# A minibinder for NADH:ubiquinone oxidoreductase intermediate-associated protein 30 domain-containing protein

Target sequence: MILPLDFRNYKITPIEILFEENQREFEWTAITDKIAGGLSKADLIQHEEYLEMSGHIKKSGILRWAALRSKRKIQDLSNYNFIEIRLRTDGQPFEFQMEYKEGWQDEKLSVTIDLVKDHWTTWHVDMDDLKLFNMQEGYMTRRPKDEFKETILRYNFLHLRDESSDFKLDIEYIKFH

Starting binder: MIKFNLEKYSDEELQRMAANTGEDAPEYGGYSVEDVMDFFGAKNEEELKKFRKRIKEVLRRRR

Folding the sequences together gives this model.
């Protein structure tokens, strides 16, 4: 049996962020607008193979969000081209975000994930298709700079709604290729 | 110094935010002081105190 001859050219190991109970390396917090004066609620439930965030958005003026946000842990993602996320939603969209600035209100590299309800889906997105987003402006027309990916500080799944509603998000992993 | 724009928040939201960032705050939102500091980008509790004073000043100016 002849093995592939050129494995030496694969110098970049995929990065895996696992959410299963005994392999979760990142700290994740379910935060809602309550921390900033809102009324929404969320809980985390750790399952054997995935992490669940569920709760209720209760709109209060501009405060109408919940988020699953990692604690600060710097990563250099500048050499990766693709993002793969295995998740299941209740059919409502979430913003997947990578934060390269320190503040909650700062712009983030973002993409909308909008899935068929209650189906485990492996979602794929090109790193170059991420757009800049903040809550005040929404998605911006200004293109991200490549160097923003050199200092990714946090990952975030944002649920932002114009009306009160229940929500649920289940995540198995995020992988970068 | 905490960089957080307060101008678009309602008086009720600012009042709750100030409660979250004060000495009595951790139980109001169900979040620890550490989580509150992490969210707002505070280096220490003194920065939360100053931020709370800033929130109260916005409220005072609106009256």
């Amino acid at each position: 049996m002849i093995l592939p001859l050129d494995f030496r050219n694969y110098k970049i190991t995929p990065i895996e962020i696992l959410f299963e109970e005994n392999q979760r390396e990142f700290e994740w917090t379910a935060i809602t607008d309550k921390i900033a004066g809102g009324l929404s609620k969320a809980d985390l439930i750790q399952h054997e193979e995935y992490l669940e965030m569920s709760g209720h958005i209760k709109k209060s003026g501009i405060l109408r969000w919940a988020a699953l946000r990692s604690k600060r842990k710097i990563q250099d993602l500048s050499n990766y081209n693709f993002i793969e996320i295995r998740l299941r939603t209740d059919g409502q969209p979430f913003e997947f975000q990578m934060e390269y600035k320190e503040g909650w209100q700062d712009e983030k590299l973002s993409v909308t994930i909008d899935l068929v309800k209650d189906h485990w889906t492996t979602w794929h997105v090109d790193m170059d298709d991420l757009k800049l987003f903040n809550m005040q402006e929404g998605y911006m027309t200004r293109r991200p700079k490549d160097e923003f990916k050199e200092t990714i500080l946090r990952y975030n799944f944002l649920h932002l709604r114009d009306e009160s509603s229940d929500f649920k998000l289940d995540i198995e992993y995020i992988k970068f290729h | 110094m905490i960089k957080f724009n307060l101008e678009k928040y309602s008086d009720e939201e600012l009042q709750r935010m100030a409660a979250n960032t004060g000495e009595d705050a951790p139980e109001y939102g169900g979040y620890s002081v550490e989580d509150v500091m992490d969210f707002f980008g505070a280096k220490n509790e003194e920065e939360l105190k100053k931020f709370r004073k800033r929130i109260k000043e916005v409220l005072r100016r609106r009256r």

All structures and changes in binding described here are predictions, not measurements.

## Lys8Trp/Asn20Asp/Asp38Tyr

This variant greatly underperforms its parent, the starting binder, in silico. The binder's Trp8 packs against target Ile62, Gln105 and Gln136, but Asp20 loses the hydrogen bond to the backbone of target Lys34. Tyr38 still reaches target Arg154, without the salt bridge. These polar losses may outweigh the added packing.

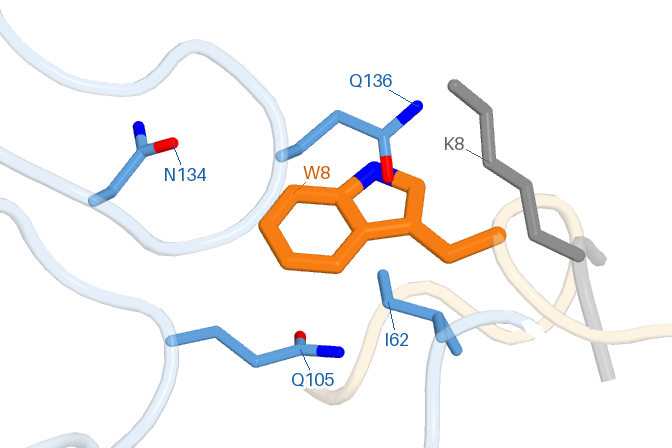
Lys8Trp beside target Ile62, Gln105 and Gln136, with the old side chain gray, the new one orange and the target's residues blue. Here and below, any dashes link polar atoms that lie close in one sampled model; some don't hold up in repeat predictions, and the text doesn't count them.

## Lys8His/Glu13Thr/Tyr31Glu

The modelled interaction gets weaker. Thr13 gives up a hydrogen bond to target Ser60 and contact with Leu63, resting instead on Gly37. Glu31 forfeits tyrosine's packing against target Ile31 and Ile35 and its bond to the Thr32 backbone; a carboxylate probably suits that nonpolar surface poorly. Binder position 8 remains peripheral.

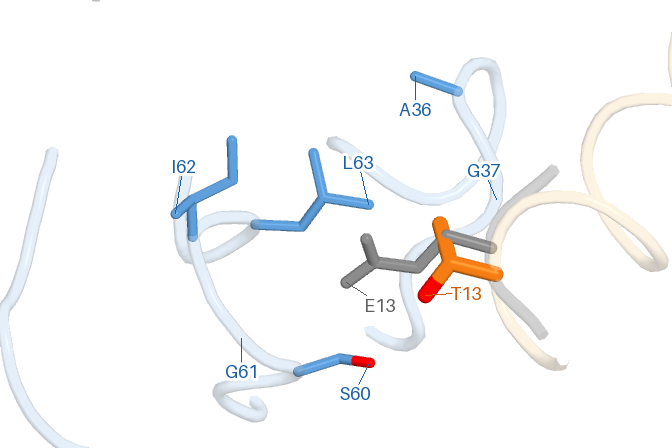
Glu13Thr near target Gly37, Ser60 and Leu63.

## Glu13Met/Gly29Trp

Predicted binding is essentially unchanged. Met13 loses the bond to target Ser60 but lies along Gly61, Ile62 and Leu63, suggesting that packing can compensate here. Despite its bulk, Trp29 only grazes target Lys34, as glycine does.

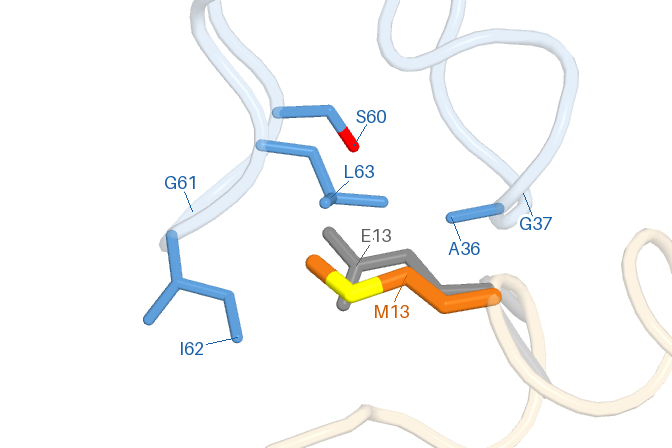
Glu13Met alongside target Ser60, Gly61, Ile62 and Leu63.

## Glu13Pro/Arg16Thr/Asp38Arg

These substitutions underperform severely in silico, and no reliable bound arrangement emerges. Proline may disturb the binder's first helix, threonine is probably too short to reproduce Arg16's bonds to target Gly37 and Ser60, and Arg38 would face a like charge in target Arg154.

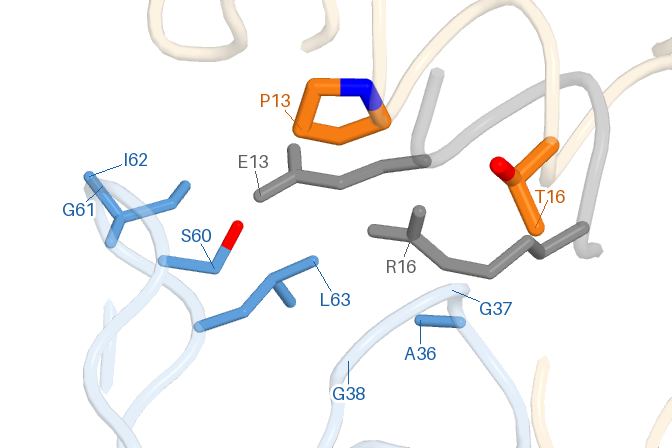
Glu13Pro/Arg16Thr with target Gly37, Ser60 and Leu63.

## Glu13Asn/Asp35Ile

The modelled interaction gets stronger, and this variant becomes the parent. Asn13 keeps the contacts with target Ser60 and Leu63 and adds a hydrogen bond to the Gly37 backbone, plausibly because an amide can donate as well as accept. Binder Ile35 trades a salt bridge with target Lys71 for packing against target Thr29. Either substitution, or both, could supply the gain.

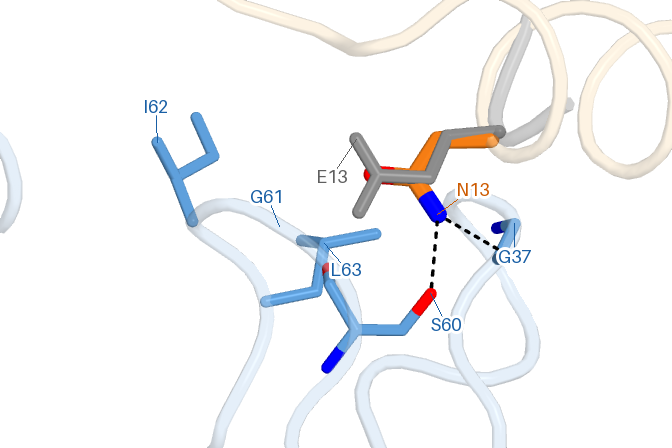
Glu13Asn among target Gly37, Ser60 and Leu63.

## Gly30Glu/Phe39Gln

This pair heavily underperforms the new parent in silico. Phe39 occupies a hydrophobic patch formed by target Ile31, Ile35, Trp65 and Trp104. Glutamine bonds to target Arg69 but loses Ile31 and Trp65, probably a poor exchange. Glu30 finds no lasting partner, and binder Ile35 slips off target Thr29.

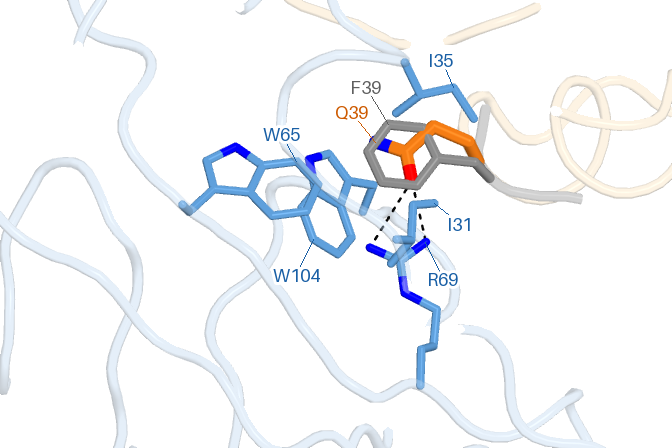
Phe39Gln with target Ile31, Ile35, Trp65, Arg69 and Trp104.

## Asn20Thr/Ile35His/Asp38Gln

The result is a weaker modelled interaction. Thr20 exchanges the backbone bond with target Lys34 for packing against target Ile35, while His35 only brushes target Thr29. Neutral Gln38 cannot maintain the salt bridge to target Arg154, a likely part of the cost.

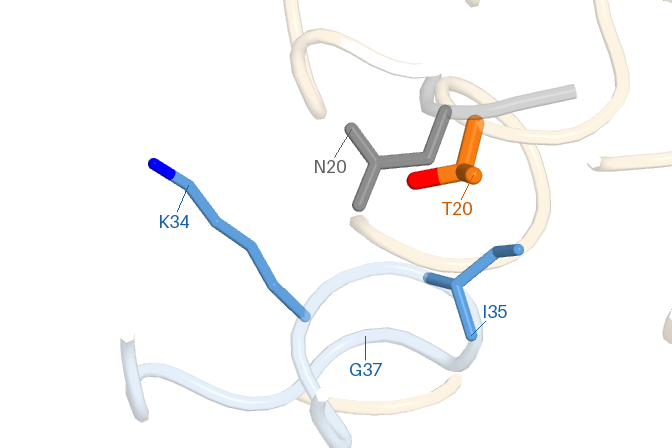
Asn20Thr beside target Lys34, Ile35 and Gly37.

## Tyr9Glu/Phe39Met

Here the modelled interaction gets much weaker. Glu9 retains target Ile62 but loses Leu63, and Met39 keeps most of the hydrophobic patch but loses target Ile31. Binder Phe4 and Asn5 also release target Gln105. Broad aromatic rings may cover these nonpolar surfaces better than flexible chains do.

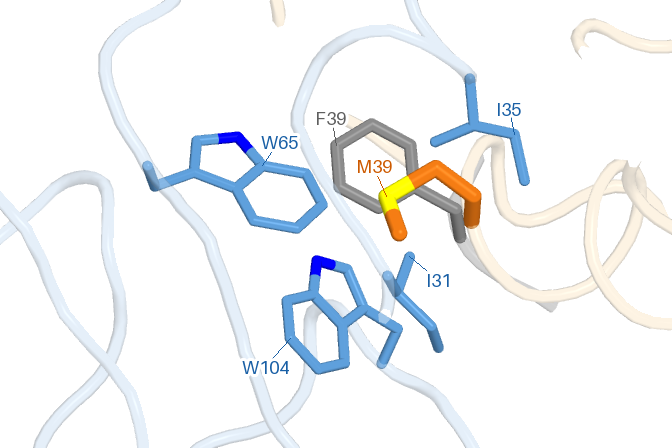
Phe39Met among target Ile31, Ile35, Trp65 and Trp104, with the parent superimposed on the new pose.

## Met17Leu/Tyr31Ser/Ile35Leu

In silico, this variant roughly matches the parent, which is retained. Leu17 preserves contact with target Ala36, and Leu35 meets target Thr29 and Ile35. Ser31 loses all of tyrosine's steady contacts, so that ring is either dispensable or compensated for by the other changes.

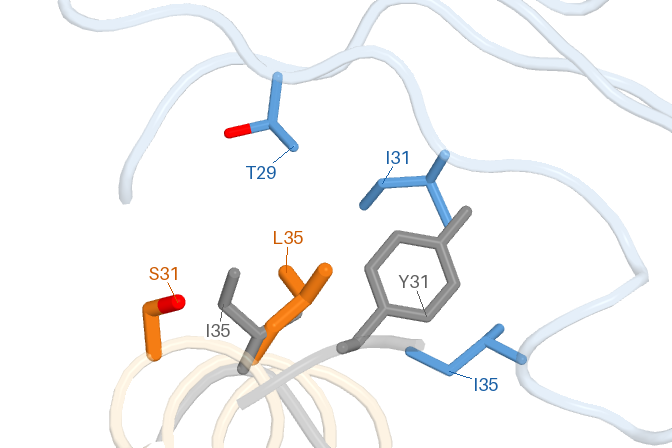
Tyr31Ser/Ile35Leu near target Thr29, Ile31 and Ile35, with the parent superimposed on the new pose.

## Asn5Pro/Asn13Gln

The variant underperforms in silico. Pro5 rests against target Gln105 but loses the backbone hydrogen bond to it, consistent with proline's lack of an amide hydrogen. The longer Gln13 bonds to target Ser60 through both side chain and backbone, yet lets go of Gly37. Either loss may matter.

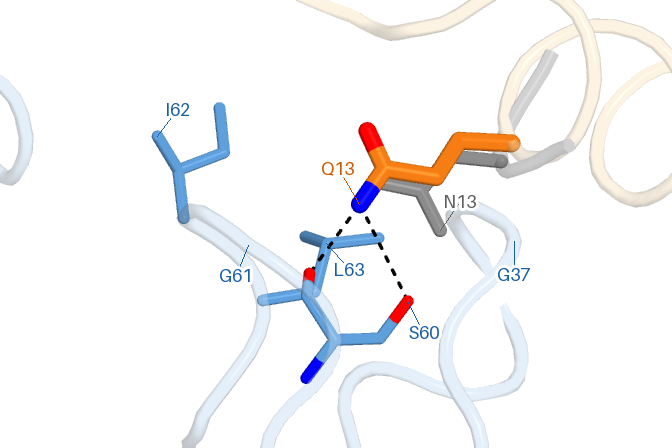
Asn13Gln near target Gly37, Ser60 and Leu63.

## Phe4Asn/Phe39Lys

The modelled interaction weakens sharply, and the binder cannot be placed with confidence. In the parent, Phe4 lies against target Gln105 and Phe39 fills the hydrophobic patch. Both rings are now gone, and burying lysine's charge among isoleucines and tryptophans would probably be costly.

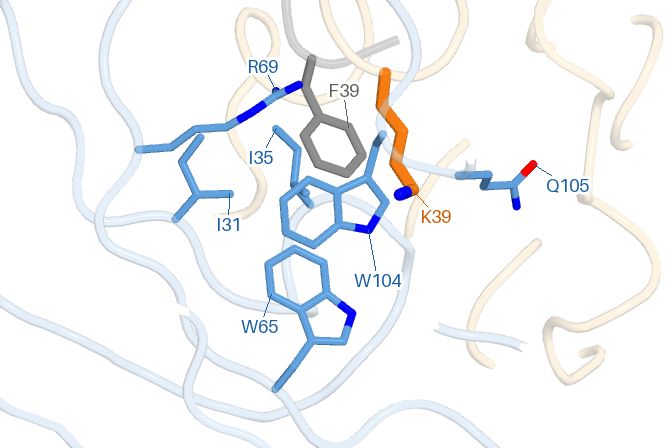
Phe39Lys laid onto the parent's pose, near target Ile31, Ile35, Trp65 and Trp104.

## Tyr9Arg/Arg16Tyr

This exchange underperforms by a wide margin in silico. Arg9 merely skims target Ile62 and Leu63, where tyrosine packs. Tyr16 still covers target Gly37 and Leu39 but lacks arginine's hydrogen bonds to Gly37 and Ser60. Binder Asn5, Val36 and Phe39 also lose contacts, suggesting a wider disturbance.

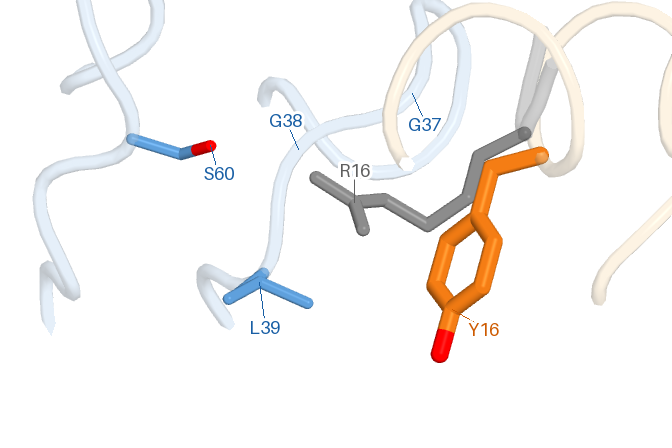
Arg16Tyr beside target Gly37, Leu39 and Ser60.

## Asn13Arg/Phe39Lys

A far weaker modelled interaction results, with no trustworthy pose. Lys39 has now accompanied this behavior twice, which casts suspicion on charge in the hydrophobic patch, although Arg13 might also crowd the target loop around Ser60.

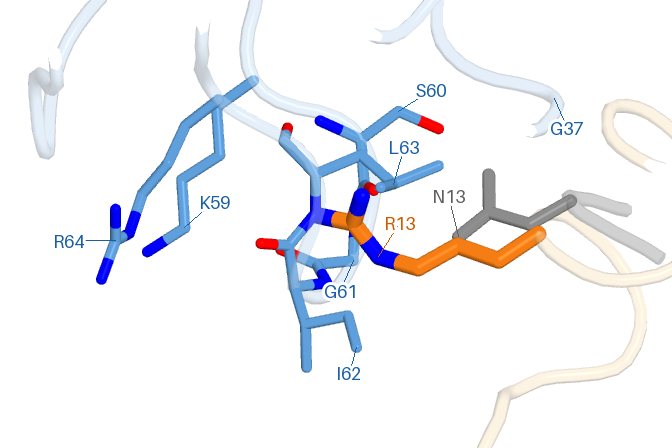
Asn13Arg laid onto the parent's pose, near target Gly37, Ser60 and Leu63.

## Asn20Thr/Tyr31Phe/Arg60Lys

Predicted binding stays about level, and the parent stands. Phe31 loses the hydrogen bonds to target Thr32 but packs against target Ile31, Lys34 and Ile35, so the hydroxyl appears optional. Thr20 makes only glancing contact, and binder position 60 has no steady partner in either form.

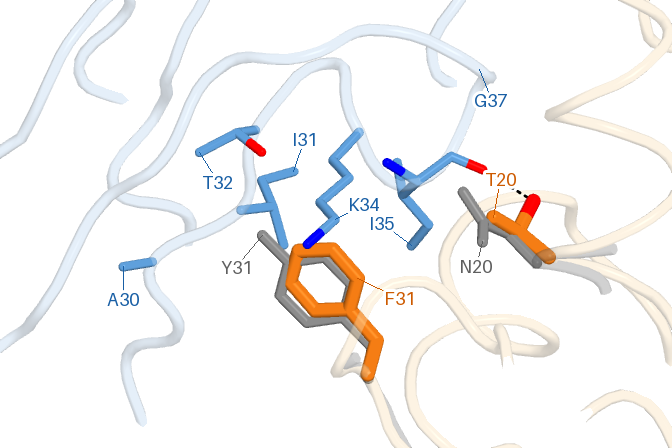
Asn20Thr/Tyr31Phe with target Ile31, Thr32, Lys34 and Ile35.

## Lys8Asn/Glu34Asp/Ile35Val

These substitutions make little difference in silico and are not kept. All three side chains shorten: Asn8 draws back from target Gln136, Asp34 loses a salt bridge to target Lys71, and Val35 hardly reaches target Thr29. Those contacts seem to contribute little.

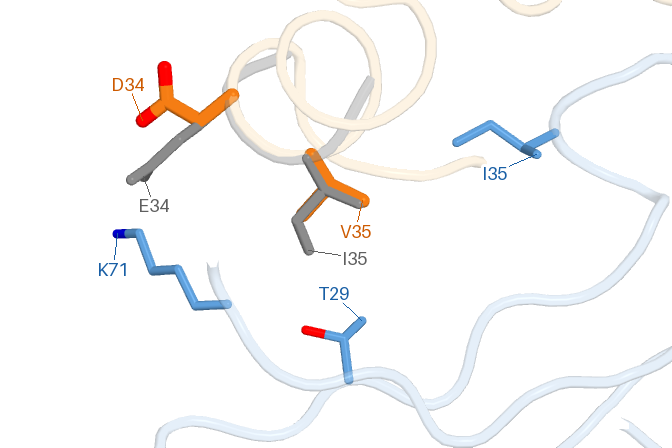
Glu34Asp/Ile35Val near target Thr29, Ile35 and Lys71.

## Ser10Thr/Asn20Ser/Gly29Thr

This variant outperforms the parent in silico and replaces it. Ser20 moves its hydrogen bond from the backbone of target Lys34 to that of target Ile35, against which it also packs. Binder Thr29 settles against target Lys34, while Thr10 just touches target Gly61.

Elsewhere, Tyr31 gains a bond to the backbone of target Ala30, Phe40 meets target Ala36, and Asn13 switches backbone partners from target Gly37 to Ser60. A closer fit around the short target helix may explain the gain, though no single substitution can be credited.

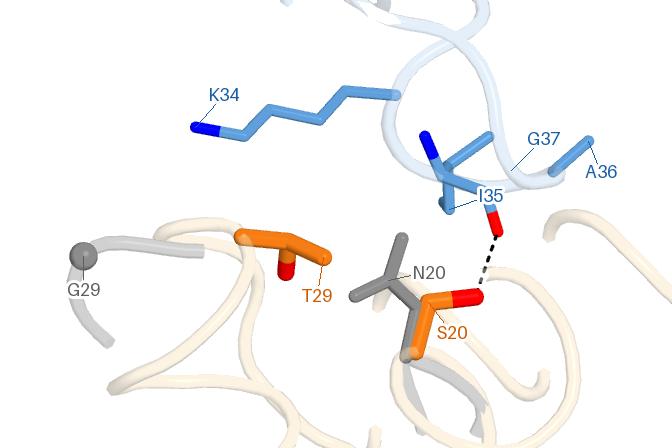
Asn20Ser/Gly29Thr around target Lys34, Ile35 and Ala36.

## Ile35Trp/Asp38Trp

The modelled interaction becomes much weaker. Trp35 keeps contact with target Thr29, and Trp38 packs against target Ile31, Arg69 and Trp104 while bonding to the Glu102 backbone. However, the salt bridge to target Arg154 disappears, and binder Asn5, Ser20 and Thr29 lose contacts. The extra bulk may unsettle the existing fit.

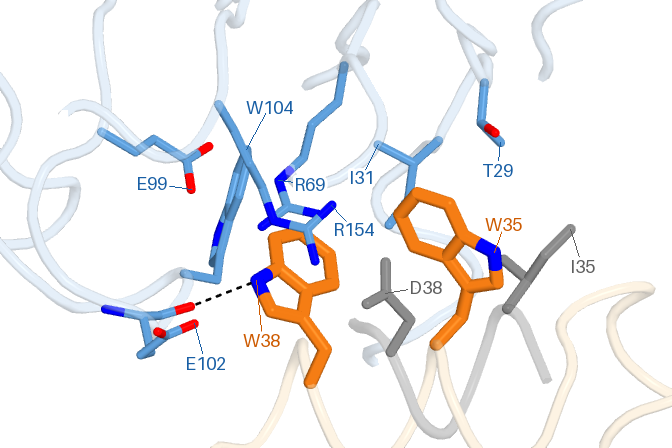
Ile35Trp/Asp38Trp with target Thr29, Arg69, Trp104 and Arg154.

## Ser10Thr/Glu13Asn/Asn20Ser/Gly29Thr/Asp35Ile

The best design carries these five substitutions. It far outperforms the starting binder in silico, and its interface is predicted with confidence.

Final binder: MIKFNLEKYTDENLQRMAASTGEDAPEYTGYSVEIVMDFFGAKNEEELKKFRKRIKEVLRRRR

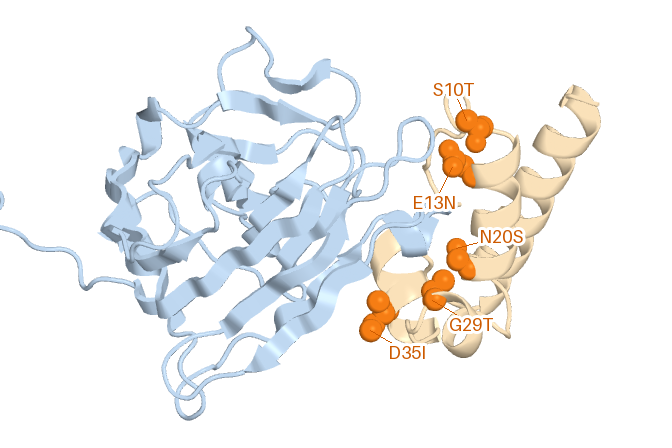
The final complex, with the target pale blue, the binder pale orange and the side chains that differ from the start as orange spheres.

## What the target asks of a binder

Because every variant combines substitutions, preferences at single positions are inferences. The predictions most consistently favor phenylalanine at binder position 39, against target Ile31, Ile35, Trp65 and Trp104, and aspartate at 38, opposite target Arg154. Every variant replacing either underperforms. With less evidence, they favor Tyr9 on target Ile62 and Leu63, Arg16 bonding to target Gly37 and Ser60, and a backbone at position 5 free to bond with target Gln105.

Around this core, the models favor compact side chains: Asn13 and Ser20 to bond with the target backbone, threonine at 29 to meet target Lys34, and an aliphatic residue at 35. Binder position 31 appears more tolerant than its contacts suggest.

The predictions argue against polar or charged residues at 39, proline at 5 or 13, and large aromatics that add packing at the expense of the salt bridge to target Arg154.